The binder covers a largely helical surface of a CBS domain-containing protein from the Patescibacteria group, where a hydrophobic stretch runs beside a cluster of arginines. It is a 65-residue minibinder with two helices.

Target sequence: MTDIFVKDVMVKEVVSVQPDTPLLKAAQIIMEHNFDGVPVVDKENKLVGILTEYNLIEKSSSIHLPTFQKILENLKVLKQDSAEFQKEVKEVSALKVKDVMNNDPLTLAPEASFEEMIKTFREHHRVNPIPVIDKDKKVIGVVSRFDVLKPLQLLNKKL

Starting binder: MTIPEQIKALIKEANRLYFEEWRSYQAMAKVSGGGEAERLERAADRADDRPFDAIYRVLELERRL

The predicted pose of the binder on its target:
Amino acid sequence: MTDIFVKDVMVKEVVSVQPDTPLLKAAQIIMEHNFDGVPVVDKENKLVGILTEYNLIEKSSSIHLPTFQKILENLKVLKQDSAEFQKEVKEVSALKVKDVMNNDPLTLAPEASFEEMIKTFREHHRVNPIPVIDKDKKVIGVVSRFDVLKPLQLLNKKL
Amino acid sequence: MTIPEQIKALIKEANRLYFEEWRSYQAMAKVSGGGEAERLERAADRADDRPFDAIYRVLELERRL
Repeated sequence: MTDIFVKDVMVKEVVSVQPDTPLLKAAQIIMEHNFDGVPVVDKENKLVGILTEYNLIEKSSSIHLPTFQKILENLKVLKQDSAEFQKEVKEVSALKVKDVMNNDPLTLAPEASFEEMIKTFREHHRVNPIPVIDKDKKVIGVVSRFDVLKPLQLLNKKL
Repeated sequence: MTIPEQIKALIKEANRLYFEEWRSYQAMAKVSGGGEAERLERAADRADDRPFDAIYRVLELERRL
């Protein structure tokens, strides 16, 4: 385990959004990929924030995760819905990622050790995922709490 | 128990605790504010620590192999 780094665990094919991305579009991306969250980047792919399900629950006074999921489920399955649904869609459709996102996310370097990654998750409650950035602050990967289980499963099989 | 057996038990425990963390977040998401929300938040924080504590013990035991 001491020879395992963040770059060995991270998801390298990063799906990101921009601060001005409509919130519903970003939520659809999260739902379709089963992500815990997505990095928010500028036009140069530099990290400016993170949007997570927890941000929607904790930081948005006007949006609750169950309401947000209900809107997404109705957009996906039924699109000719009630006046109540249309009102909820209008309220959410006016929001942008920047209105909800965490604009001071924790980050990791790709050269950080597996142990440093574990320590970061352990010391920072309700953080998931963590963006991985290079020296220019460009997003090159993400790590989730689930991704840390992968090296453990490999160790388990060897024993 | 041997060191490998202890490690396997801790990995199984870490997986179990990960799912407890998930359930704690689901419970917190259903509650609007007040004292119950604060209590569930503290419970979620405690559940959040446990899988990583188990992983730390795996790392320590693995060094002895």

All structures and binding outcomes here are computed, not measured. Each trial makes one or two swaps in the reference, the best binder so far, and these carry forward only where stated.

## Trial 1: Glu62Leu

Binder Glu62 hydrogen-bonds to the backbone of target Met1 and lies against Met1 and Leu155. Once Glu62Leu is introduced, predicted binding weakens. The variant has no reliable placement, possibly because leucine cannot supply that hydrogen bond.

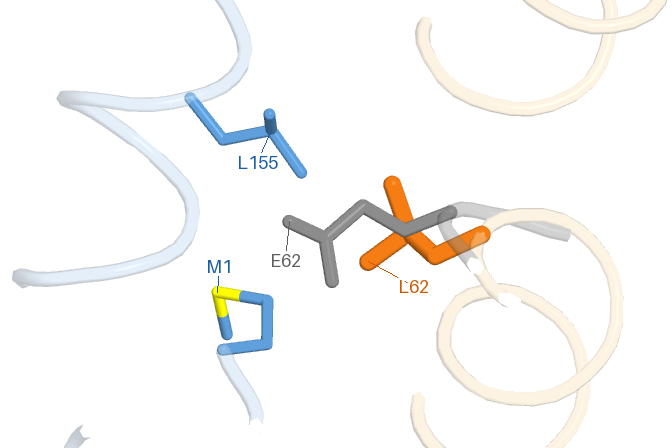
Glu62Leu beside target Met1 and Leu155, with the old side chain gray, the new one orange and target residues blue. The close-ups each come from a single predicted structure, whose polar contacts are dashed; a bond that most other predictions lack is treated as absent in the text.

## Trial 2: Ala29Val+Asp48Thr

Binder Ala29 touches target Ile57, while Asp48 bonds to the target's Arg126 backbone and pairs with Arg145. With both swaps, the binder is predicted to bind much as before. Val29 grazes target Glu53 and Ile57, and Thr48 rests on His125, suggesting that the aspartate's polar links are replaceable.

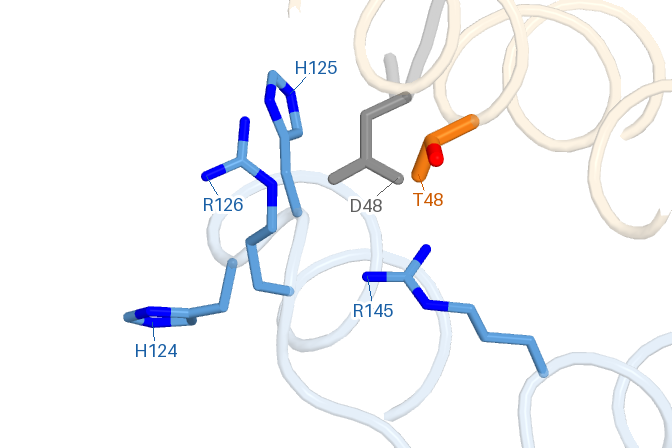
Asp48Thr with target His125, Arg126 and Arg145.

## Trial 3: Asp48Arg+Arg63Tyr

Binder Asp48 and Arg63 form salt bridges with target Arg145 and Glu115, respectively. The expectation is that replacing both leaves binding about unchanged. Tyr63 makes no lasting contact, and Arg48 meets target His125 near the like charges of Arg126 and Arg145. The contacts do not explain this tolerance.

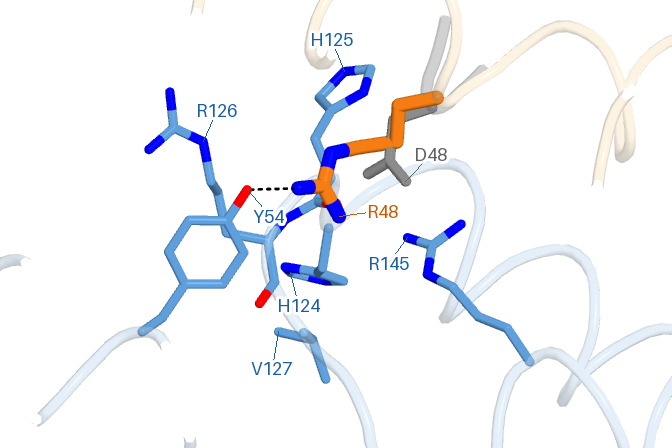
Asp48Arg among target His125, Arg126 and Arg145.

## Trial 4: Trp22Tyr

Binder Trp22, in the first helix, has no consistent target partner. Once it becomes tyrosine, modelled binding is neither tighter nor weaker. Tyr22 also stays clear of the target, which probably explains the indifference.

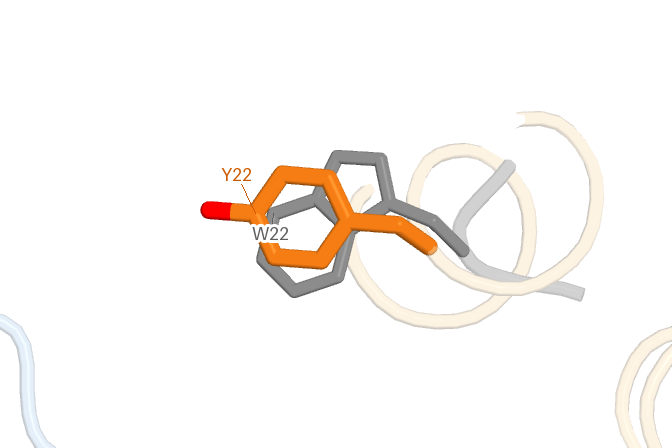
Trp22Tyr, with no target residue near enough to draw.

## Trial 5: Gln26Met+Val31Lys

Neither Gln26 nor Val31 of the binder holds a target contact. With both replaced, the binder is predicted to bind more avidly and becomes the reference. Met26 makes no lasting contact, and Lys31 only brushes target Gln69. Elsewhere, binder Phe19 gains target Phe146 and Leu149, and binder Trp22 gains Arg145, which loses its bridge to binder Glu21. The benefit may be indirect and cannot be assigned to either swap.

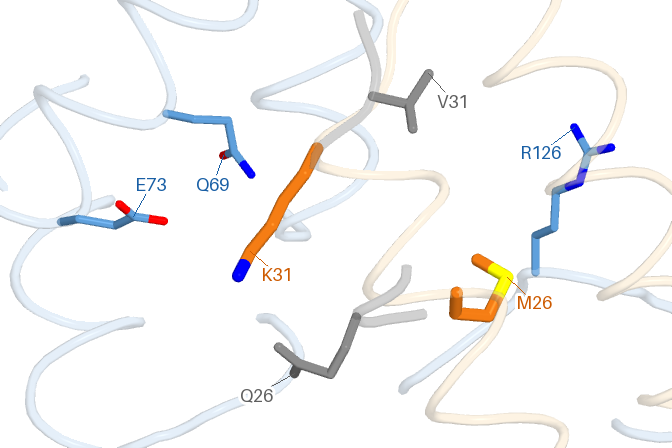
Gln26Met+Val31Lys with target Gln69, Glu73 and Arg126, the old binder overlaid on the new pose.

## Trial 6: Trp22Tyr

Binder Trp22 now lies against target Arg145. The prediction is that Trp22Tyr leaves binding essentially unchanged. Tyr22 keeps the contact, so either aromatic ring appears able to cover the arginine.

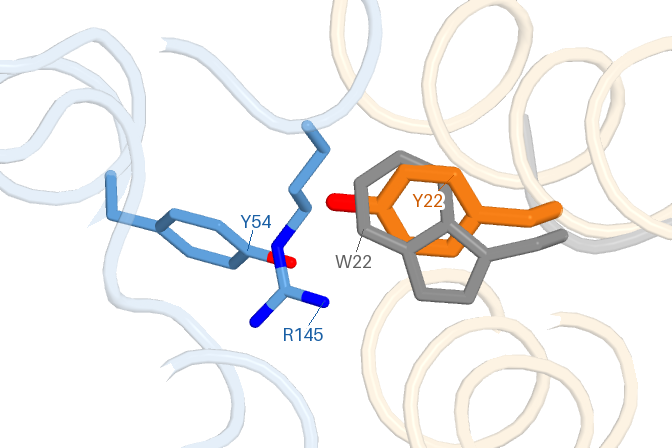
Trp22Tyr beside target Tyr54 and Arg145.

## Trial 7: Ile7Val

Binder Ile7 nestles against target Leu155 and Leu159. Once it is shortened to valine, predicted binding is far weaker. No dependable pose emerges, and isoleucine's extra carbon may be needed to reach this leucine pair.

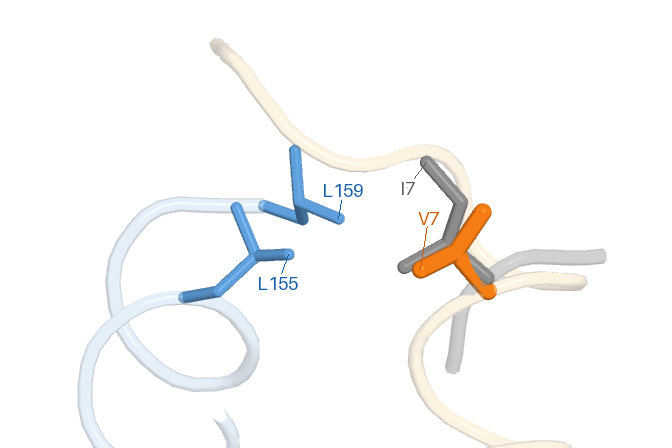
Ile7Val overlaid on the earlier pose, with target Leu155 and Leu159.

## Trial 8: Phe19Trp+Leu59Phe

Binder Phe19 contacts target Phe146 and Leu149, and binder Leu59 contacts Met1, Phe114 and Glu115. With both enlarged, the binder is expected to bind less avidly. Trp19 retains only Phe146, Phe59 shifts to target Met1 and Thr2, and binder Arg63 loses its salt bridge. Either larger side chain may fit poorly.

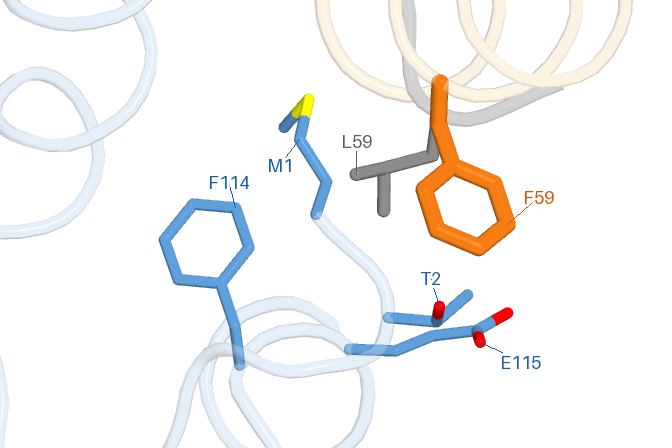
Leu59Phe with target Met1, Thr2, Phe114 and Glu115.

## Trial 9: Leu65Lys

The binder's terminal Leu65 only skims target Leu159. The prediction is that Leu65Lys weakens binding greatly. The variant's placement is uncertain. A charge near the target's leucines may be unfavorable, but so light a contact hardly explains the size of the loss.

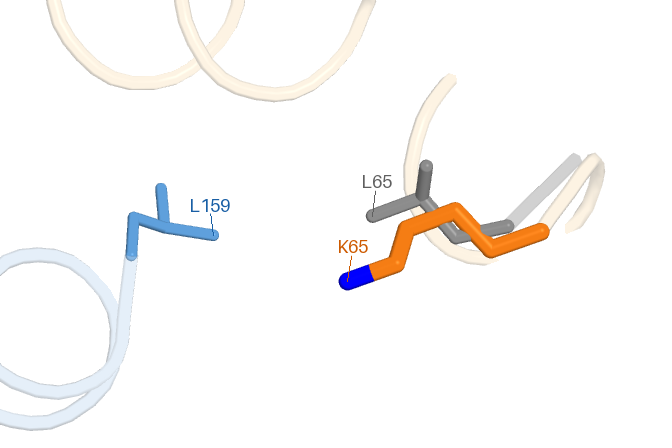
Leu65Lys near target Leu159.

## Trial 10: Asp53Tyr

Binder Asp53 forms a salt bridge with target Arg122. Once tyrosine replaces it, computed binding weakens. Tyr53 finds no stable partner, and binder Phe52 loses target Arg145 and Val148, suggesting that the charge pair helps seat the second helix.

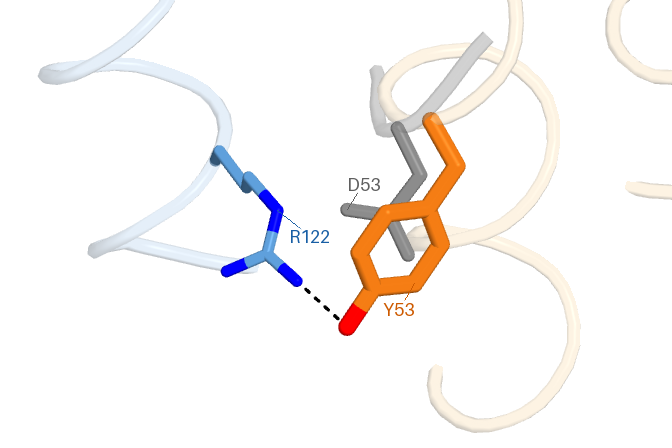
Asp53Tyr beside target Arg122.

## Trial 11: Ile11Tyr

Binder Ile11 sits against target Leu152 and Asn156. With Ile11Tyr, the binder is predicted to bind far less avidly. It cannot be placed with confidence, perhaps because the ring is too bulky for this space.

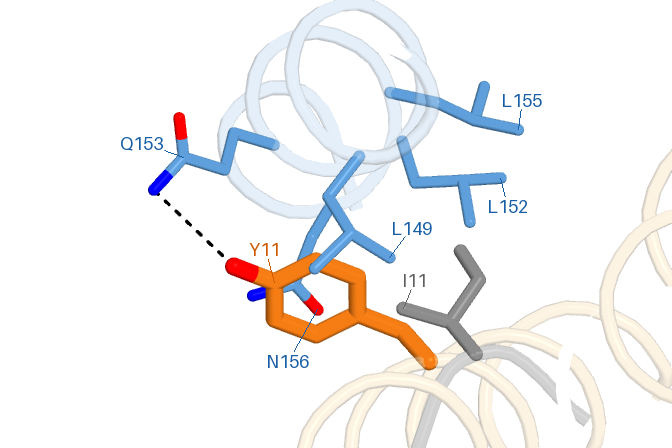
Ile11Tyr among target Leu149, Leu152, Gln153 and Asn156.

## Trial 12: Phe52Gly

Binder Phe52 fills a site lined by target Ile118, Phe121, Arg122, Arg145 and Val148. The expectation is that Phe52Gly weakens binding. No well-defined pose remains; glycine presumably leaves the site empty and may loosen the helix.

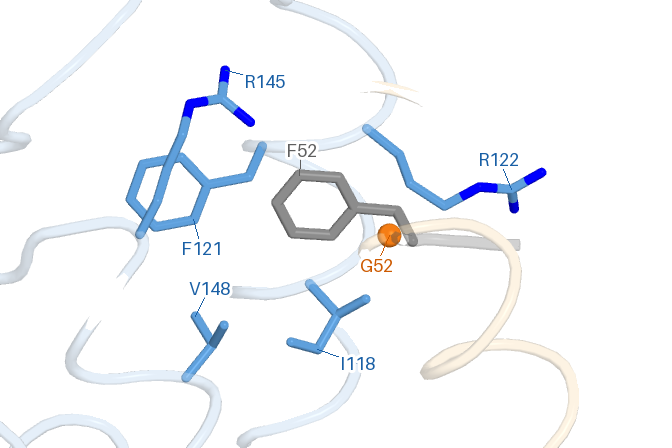
Phe52Gly with target Ile118, Phe121, Arg122, Arg145 and Val148.

## Trial 13: Glu41Leu+Tyr56Asp

Binder Glu41 touches target Tyr54 and forms a salt bridge with Arg126, while binder Tyr56 leans on Ile118 and Arg122. Once both swaps are introduced, predicted binding is far tighter, and the variant becomes the reference. Leu41 contacts target Tyr54, Ile57 and Arg126, and Asp56 pairs with Arg122. Added hydrophobic packing and the new charge pair could each contribute.

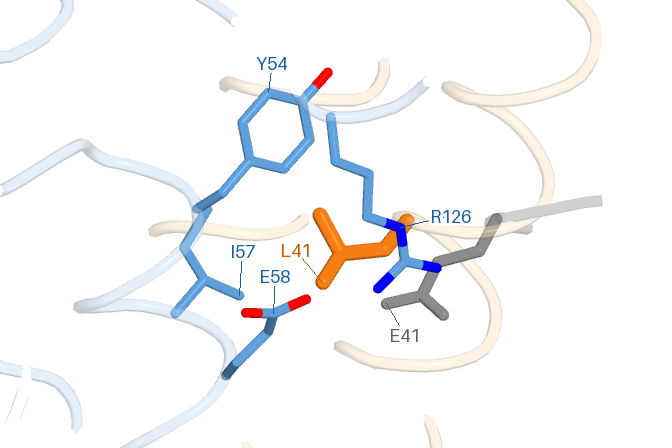
Glu41Leu with target Tyr54, Ile57, Glu58 and Arg126.

## Trial 14: Asp45Glu

Binder Asp45 has a backbone hydrogen bond with target His125 and a salt bridge with Arg126. With Asp45Glu, modelled affinity falls. Glu45 keeps the bridge but loses the hydrogen bond, and binder Trp22 leaves target Tyr54 and Asn128. Side-chain length seems to matter even when charge is preserved.

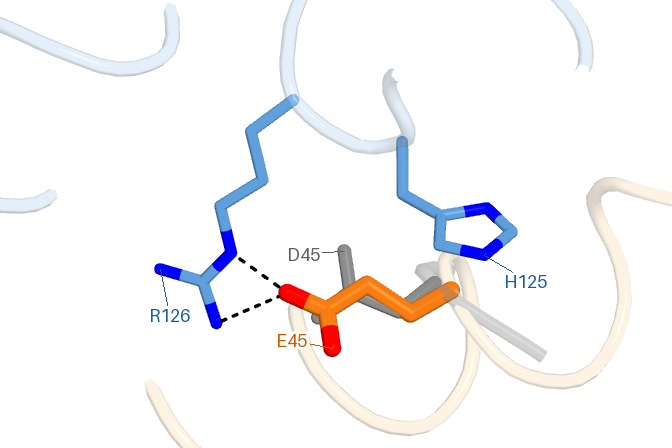
Asp45Glu beside target His125 and Arg126.

## Trial 15: Arg42Glu

Binder Arg42 has only glancing contact with target Arg126. The prediction is that reversing its charge leaves binding about the same. Glu42 is equally peripheral, probably too much so to form a useful salt bridge.

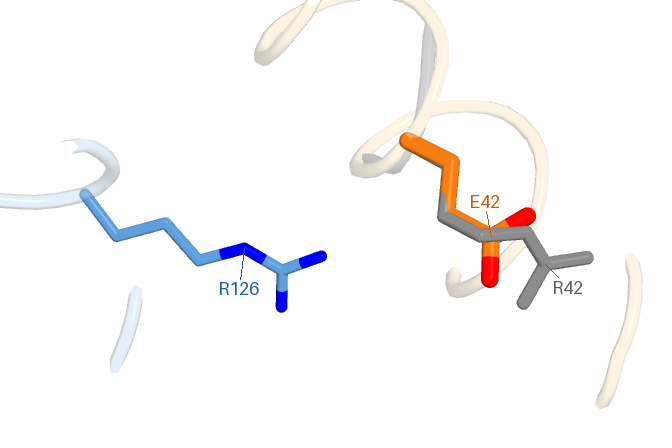
Arg42Glu near target Arg126.

## Trial 16: Ser24Leu

Binder Ser24 has no persistent target contact. Once Ser24Leu is introduced, predicted binding weakens. Leu24 also lacks a partner, while binder Asp48 loses hydrogen bonds to target His125 and Arg145 and other contacts form. The effect appears indirect, with no clear cause.

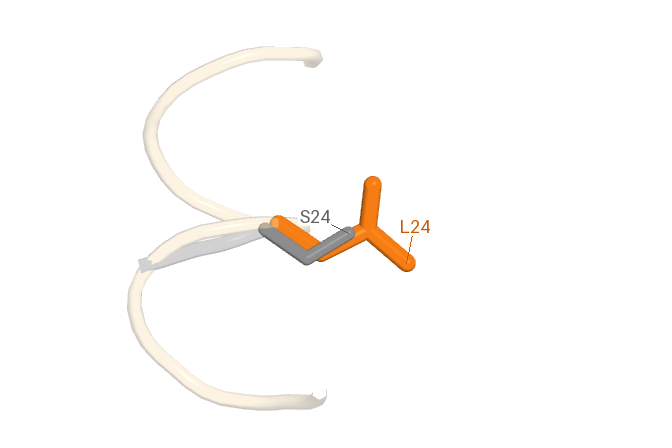
Ser24Leu, with no target residue close enough to show.

## Trial 17: Ile55Val+Asp56Tyr

Binder Ile55 touches target Leu152, and Asp56 pairs with target Arg122. With both swaps, the binder is expected to bind about as before. Val55 reaches target Ile118, Val148 and Leu152, while Tyr56 hydrogen-bonds to Glu115 and covers Ile118, Lys119 and Arg122. Broader packing may offset the lost bridge. Tolerance of the restored tyrosine hints that Leu41 drives the gain in trial 13, although Ile55Val clouds the comparison.

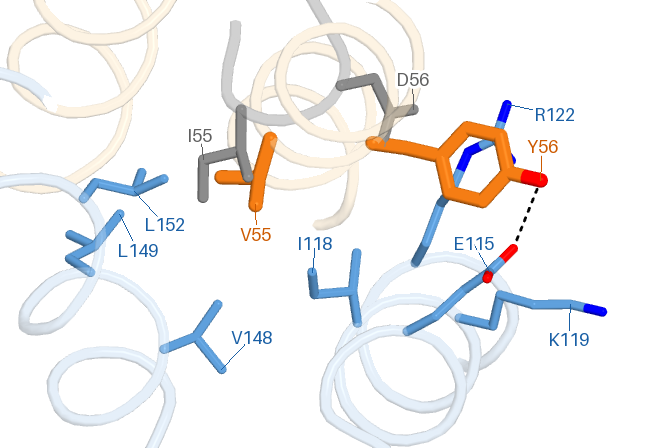
Ile55Val+Asp56Tyr with target Glu115, Ile118, Arg122, Val148 and Leu152.

## Trial 18: Asp49Tyr

Binder Asp49 rests against target Arg122, without a salt bridge in this reference. The prediction is that Asp49Tyr strengthens binding, and the swap is kept. Tyr49 also lies on Arg122, plausibly offering it a broader face. Binder Ile55, Leu59 and Arg63 regain target Ile118, Phe114 and Glu115, respectively, though some contacts elsewhere lapse.

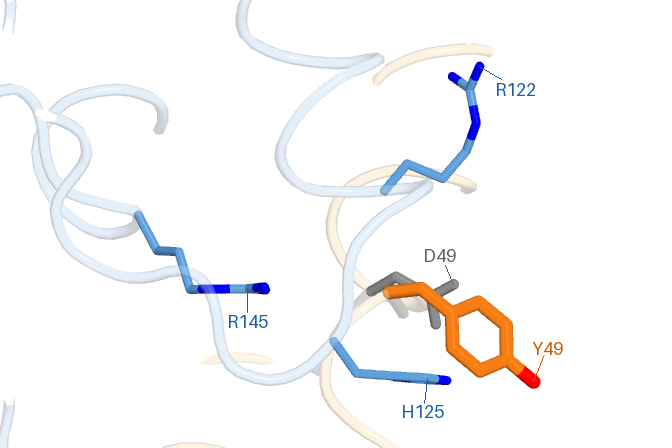
Asp49Tyr with target Arg122, His125 and Arg145.

## The resulting design

The best design comes from trial 18 and carries Gln26Met+Val31Lys+Glu41Leu+Asp49Tyr+Tyr56Asp. It is predicted to bind far better than the start, with a confidently modelled interface.

Final binder: MTIPEQIKALIKEANRLYFEEWRSYMAMAKKSGGGEAERLLRAADRADYRPFDAIDRVLELERRL

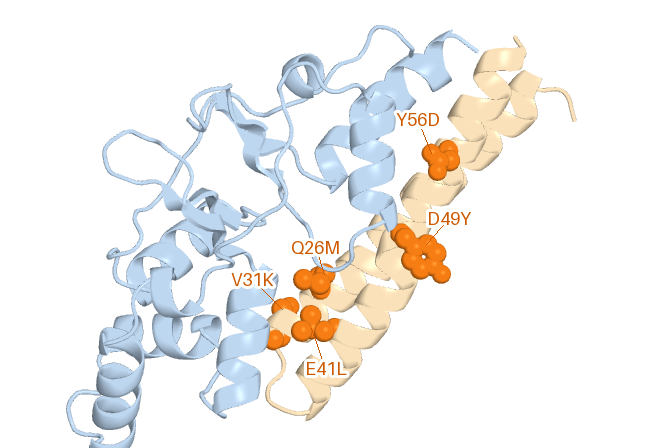
The final complex, with the target pale blue, the binder pale orange and the changed side chains as orange spheres.

## What the target wants

The predictions favor closely fitted hydrophobic side chains: binder Ile7 and Ile11 along the target's C-terminal leucines, and Phe52 in the site around target Ile118, Phe121 and Val148. They also favor binder Leu41 against target Tyr54 and Ile57, and Met26 with Lys31, although these gains come from paired swaps.

Near the target's arginines, the preferred chemistry depends on position. The models favor a short acid at binder position 45, by target His125 and Arg126. Around target Arg122, they prefer aspartate at binder position 53 and tyrosine at 49, and appear to accept either at 56. Farther along, binder Glu62 is favored for bonding to the target's Met1 backbone. Binder positions 22, 42 and 48 tolerate the replacements tried.

The predictions argue against shrinking binder Ile7 or Phe52, enlarging Ile11, enlarging Phe19 and Leu59 together, lengthening Asp45, putting leucine at 24 or 62, or placing lysine at 65.